The site on this VRR-NUC domain-containing protein poses a problem of mixed chemistry: a binder must cover hydrophobic side chains spread over strands, loops and a helix while accommodating the lysines and polar backbone groups among them.

Target sequence: MVHKDSEKLVEMTLVNEIKKAKGLCIKLVCLHMIGLPDRLCLMPGSKIAFVELKTTGEKPRRIQEYMHEKIRNLGFDVFVIDTIEEVKTLVNNMRC

Starting minibinder sequence: DQPRLDDAKEMLRDIFEGVEKIKDPEEQMNGLIQFSIIVGGAIRKLPGKLPELLSFLQRLAREAKDPRVKRVVEENIKAVQAAMAAQ

Each variant was made from, and compared with, the best design so far. All structures and binding changes described here were predicted by computation, not observed in experiments.

## Variant 1: V19M/I38L

V19M/I38L improved predicted binding and was carried forward. In the binder's second helix, I38 had rested against target L74, whereas L38 met target F76. In the first helix, V19 had no steady contact and M19 only grazed target V29. Binder I15 gained target M33, while binder M11 lost target L74. Hydrophobic fit may have improved, but neither substitution was tested alone.

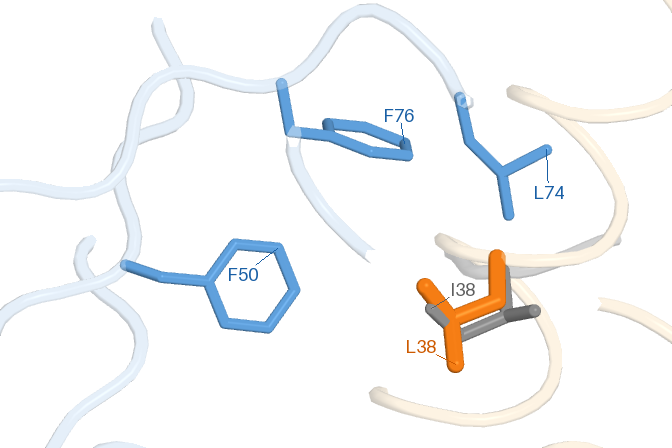
I38L with target F50, L74 and F76, showing the old side chain in gray, the new in orange and target residues in blue. The close-ups each come from a single predicted structure, whose polar contacts are dashed; the text goes by what most predictions agree on, which may be fewer bonds.

## Variant 2: I37E/R44V

With I37E/R44V, the modelled interaction became much weaker. Binder I37 had packed against target I48 and F76; E37 instead formed a salt bridge with target K70 in a different pose. V44 lost the arginine's marginal contact with target F76. The hydrophobic patch probably disfavored a carboxylate, which is costly to remove from water.

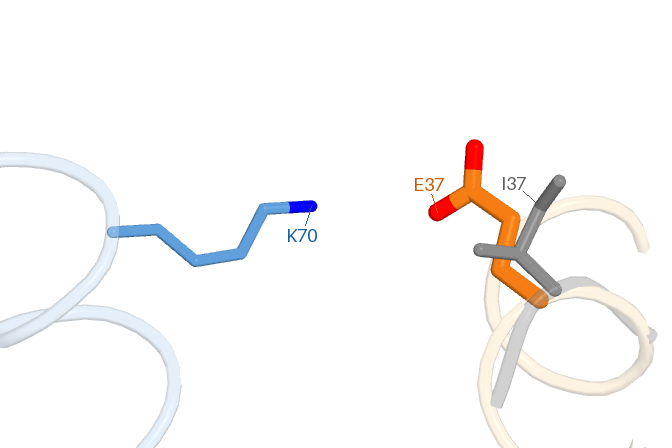
I37E with target K70, the old binder laid onto the new pose.

## Variant 3: K21S/I37Y

K21S/I37Y greatly reduced predicted binding, and no reliable pose emerged. Binder K21 had lain against target L31 and hydrogen-bonded to target H32. Serine may have been too short to do either, and tyrosine too bulky for the space beside target I48 and F76.

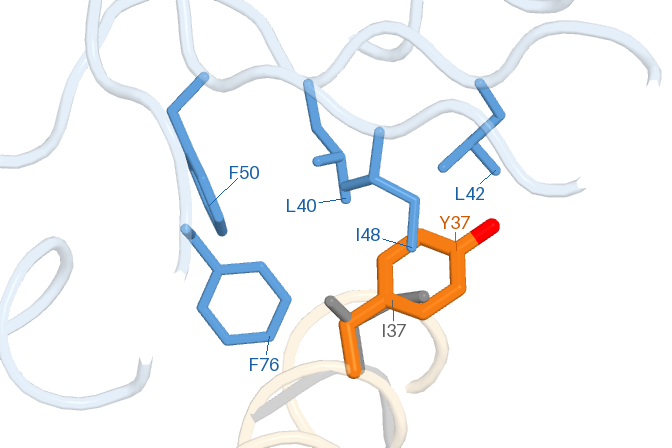
I37Y laid onto the earlier pose, with target L40, I48 and F76.

## Variant 4: N30Q

Predicted binding fell sharply with N30Q. Binder Q30 still touched target I26 but lost the asparagine's hydrogen bond to the backbone of target K27. The extra methylene may have misplaced the amide. New packing of binder Q34 on target F50 and binder I37 on target L40 did not compensate.

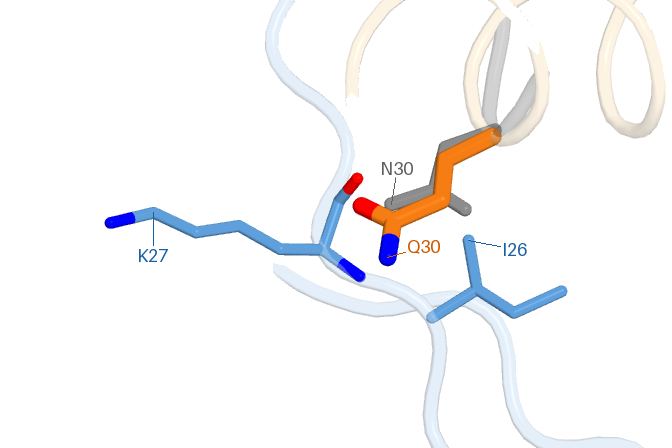
N30Q with target I26 and K27.

## Variant 5: M11Q

M11Q made the modelled interaction far weaker and left the binder's placement uncertain. From the first helix, M11 had spanned target M33, M67 and K70. Glutamine is similar in length but polar, suggesting that a nonpolar side chain mattered against the target's methionines.

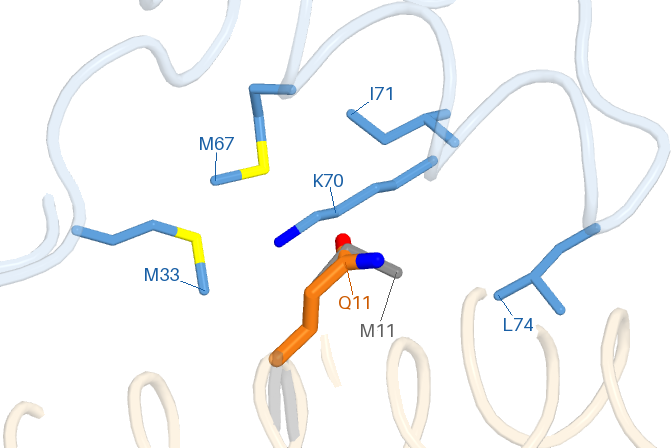
M11Q laid onto the earlier pose, with target M33, M67 and K70.

## Variant 6: E10R/N30S

E10R/N30S strongly reduced predicted binding. Binder E10 had formed a salt bridge with target K70, whereas R10 put a like charge beside it. Binder S30 only brushed target I26 through V29, losing the backbone hydrogen bond to target K27. Binder D14, K21 and I37 also lost contacts. Repulsion, the shortened side chain or both could have been responsible.

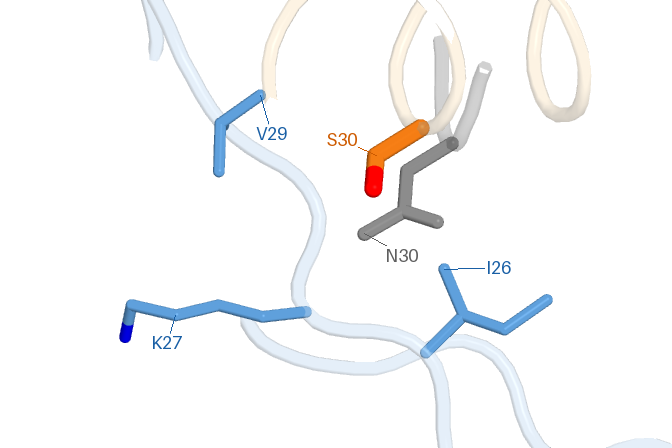
N30S with target I26, K27 and V29.

## Variant 7: D7M/I22E

The modelled interaction was much weaker with D7M/I22E, which yielded no dependable pose. Binder D7 had rested on target K70, and I22, in a binder loop, on target L31. Removing an acid near a lysine and placing one near a leucine were both plausible costs.

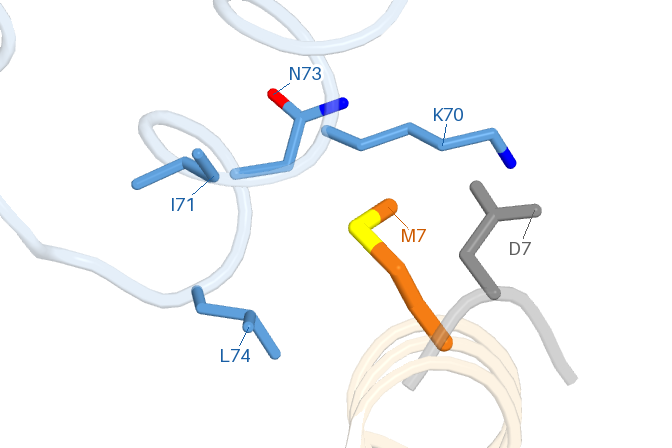
D7M with target K70, N73 and L74.

## Variant 8: M11E

M11E greatly reduced predicted binding, and the binder could not be placed with confidence. Like glutamine, glutamate failed to replace methionine against target M33, M67 and K70, despite the lysine's opposite charge. This supported a need for hydrophobic packing at binder position 11.

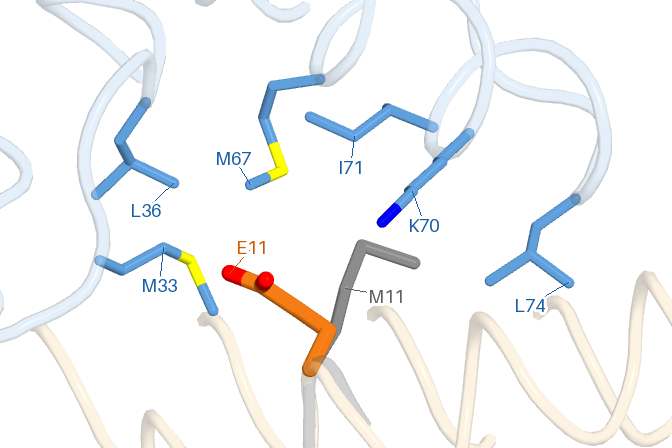
M11E laid onto the earlier pose, with target M33, M67 and K70.

## Variant 9: D14H/K45G

D14H/K45G weakened the modelled interaction considerably. Binder H14 kept the aspartate's contact with target M33 and added target H32, but G45 lost the lysine's packing against target L74 and G75. Binder I15 and Q34 also lost target M33 and L36, respectively. Glycine may additionally have loosened the second helix, though the two substitutions' effects could not be separated.

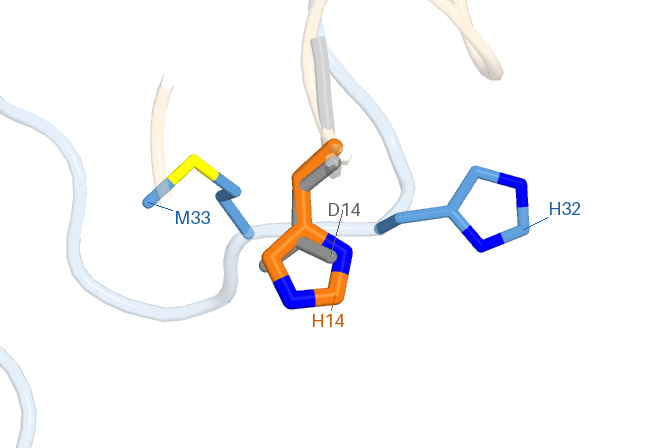
D14H with target H32 and M33.

## Variant 10: I33W

Predicted binding dropped steeply with I33W, leaving no trustworthy pose. In the binder's second helix, I33 had sat against I26 on a target strand. Tryptophan is also hydrophobic, so its size and shape were the likelier problem.

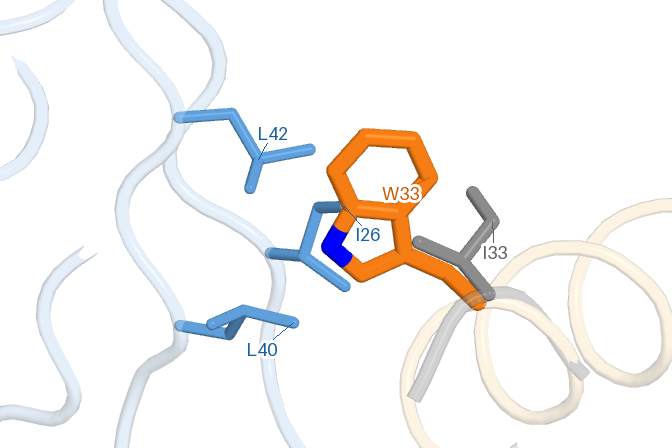
I33W laid onto the earlier pose, with target I26, L40 and L42.

## Variant 11: I37V

I37V strengthened the modelled interaction and was carried forward. Valine kept the isoleucine's contacts with target I48 and F76 and added target L40. Elsewhere, binder D14 gained packing on target L31 and hydrogen bonds to the backbone of target L31 and H32, although binder M11, I15 and K21 lost contacts. The smaller branched side chain may have let the binder settle more comfortably against the strands.

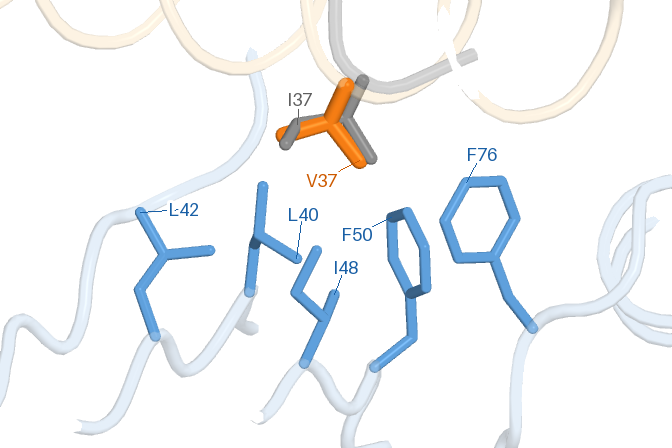
I37V with target L40, I48 and F76.

## Variant 12: I33L

I33L reduced predicted binding. Leucine retained target I26 and also reached target L40, but binder D14 lost its newly gained contacts with target L31 and H32. Moving the side chain's branch point may have shifted the binder, gaining local packing at the expense of distant hydrogen bonds.

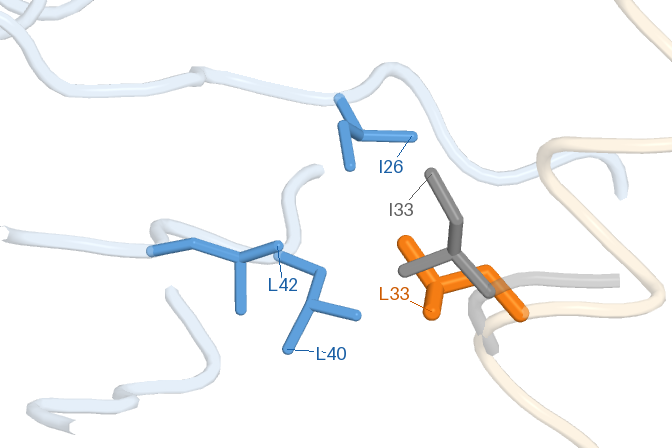
I33L with target I26, L40 and L42.

## Variant 13: Q34L/A86S

Q34L/A86S left predicted binding essentially unchanged and was not kept. Binder Q34 had touched target L28 and V29 and hydrogen-bonded to the latter's backbone; L34 instead packed against target L28, L36 and F50. Binder D14 again lost its bonds to target L31 and H32, so added packing may have balanced lost hydrogen bonding. Position 86, in the binder's fourth helix, made no steady target contact before or after.

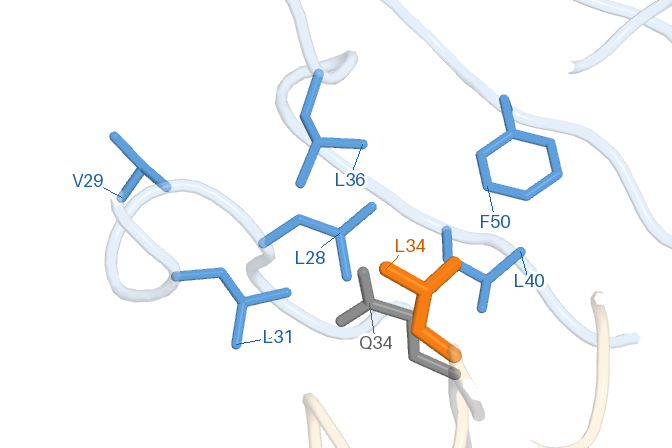
Q34L with target L28, V29, L36 and F50.

## Variant 14: V37Q

With V37Q, predicted binding was greatly reduced and no convincing pose remained. Binder V37 had nestled among target L40, I48 and F76. Together with the glutamate and tyrosine variants, this suggested that the patch preferred a compact, nonpolar side chain.

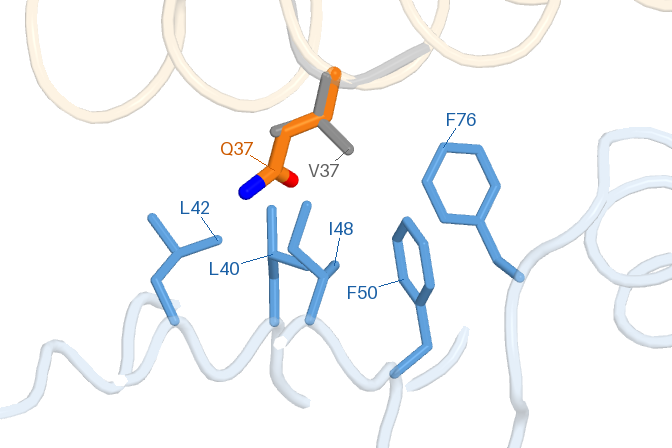
V37Q laid onto the earlier pose, with target L40, I48 and F76.

## Variant 15: D14E/G31Y

D14E/G31Y made the modelled interaction much weaker. Binder D14 had hydrogen-bonded to the backbone of target L31, H32 and M33; the longer E14 kept only packing on that methionine. Binder G31 had scarcely reached target V29, whereas Y31 bonded to its backbone and lay against it and target C30. Binder K21, I22 and Q34 lost contacts with the same loop. A misplaced carboxylate or crowding by tyrosine could explain the result.

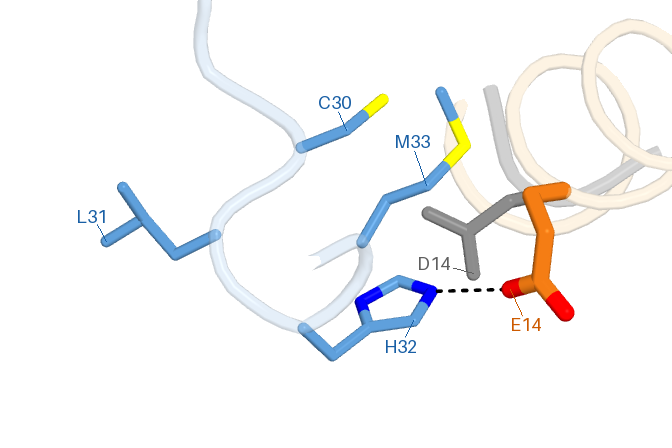
D14E with target L31, H32 and M33.

## Variant 16: R4I/E10W

Predicted binding improved with R4I/E10W, and both first-helix substitutions were carried forward. I4 gave up the arginine's hydrogen bond to the backbone of target N73 but still touched that residue and added target L74. W10 exchanged the salt bridge to target K70 for packing against target M33 and M67, and binder I15 regained target M33. Covering more hydrophobic surface apparently outweighed the polar losses, though neither substitution could be credited alone.

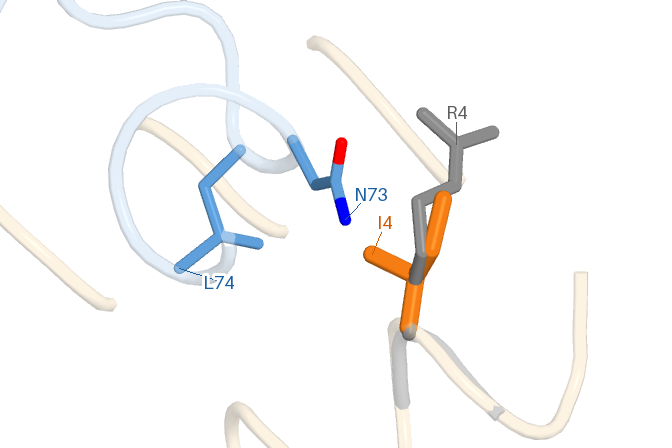
R4I with target N73 and L74.

## Variant 17: G18S/R59E

G18S/R59E left the modelled interaction about as strong as before and was not kept. Binder G18 had only skimmed target L31; S18 packed against target C30 and L31 and hydrogen-bonded to the cysteine's backbone. Position 59, in the binder's third helix, had no steady target contact in either form. The added contacts did not explain the unchanged outcome.

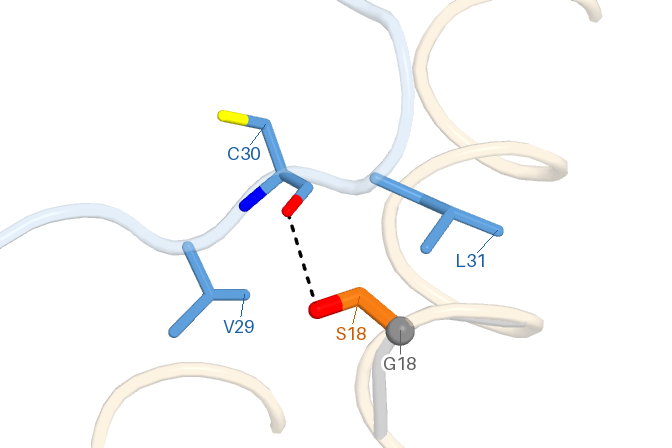
G18S with target V29, C30 and L31.

## The best design and the target's preferences

The best design overall was variant 16, which carried R4I/E10W/V19M/I37V/I38L and had greatly improved predicted binding relative to the start.

Final sequence: DQPILDDAKWMLRDIFEGMEKIKDPEEQMNGLIQFSVLVGGAIRKLPGKLPELLSFLQRLAREAKDPRVKRVVEENIKAVQAAMAAQ

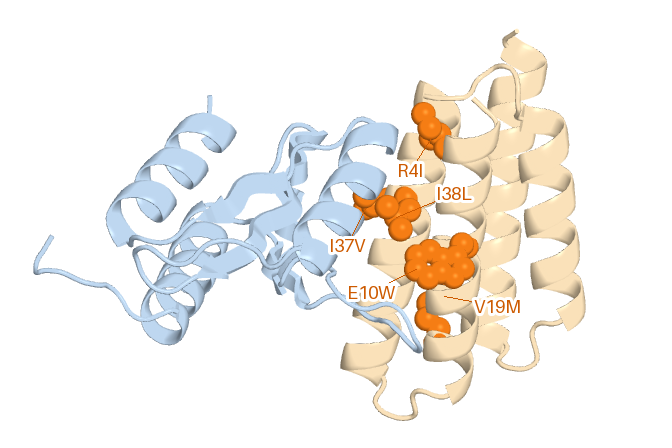
The final complex, with the target pale blue, the binder pale orange and side chains that differ from the start as orange spheres.

The predictions favored closely fitted hydrophobic side chains on two binder helices. On the first, M11 covered target M33 and M67, and the pair I4 and W10 extended the nonpolar face. On the second, compact β-branched residues did best: I33 against target I26, and V37 against target L40, I48 and F76. Binder position 34 appeared to accept either glutamine or leucine.

Near the target's backbone, the predictions favored short polar side chains: aspartate at binder position 14, beside the target's L31–M33 loop, and asparagine at 30, although its hydrogen bond to target K27 was absent from the final model. They disfavored polar or charged residues at binder positions 11 and 37, tryptophan or leucine at 33, and glutamine at 30. Less certainly, because these came from paired substitutions, they argued against tyrosine at 31 or 37, a positive charge at 10, and giving up binder D7, K21, I22 or K45.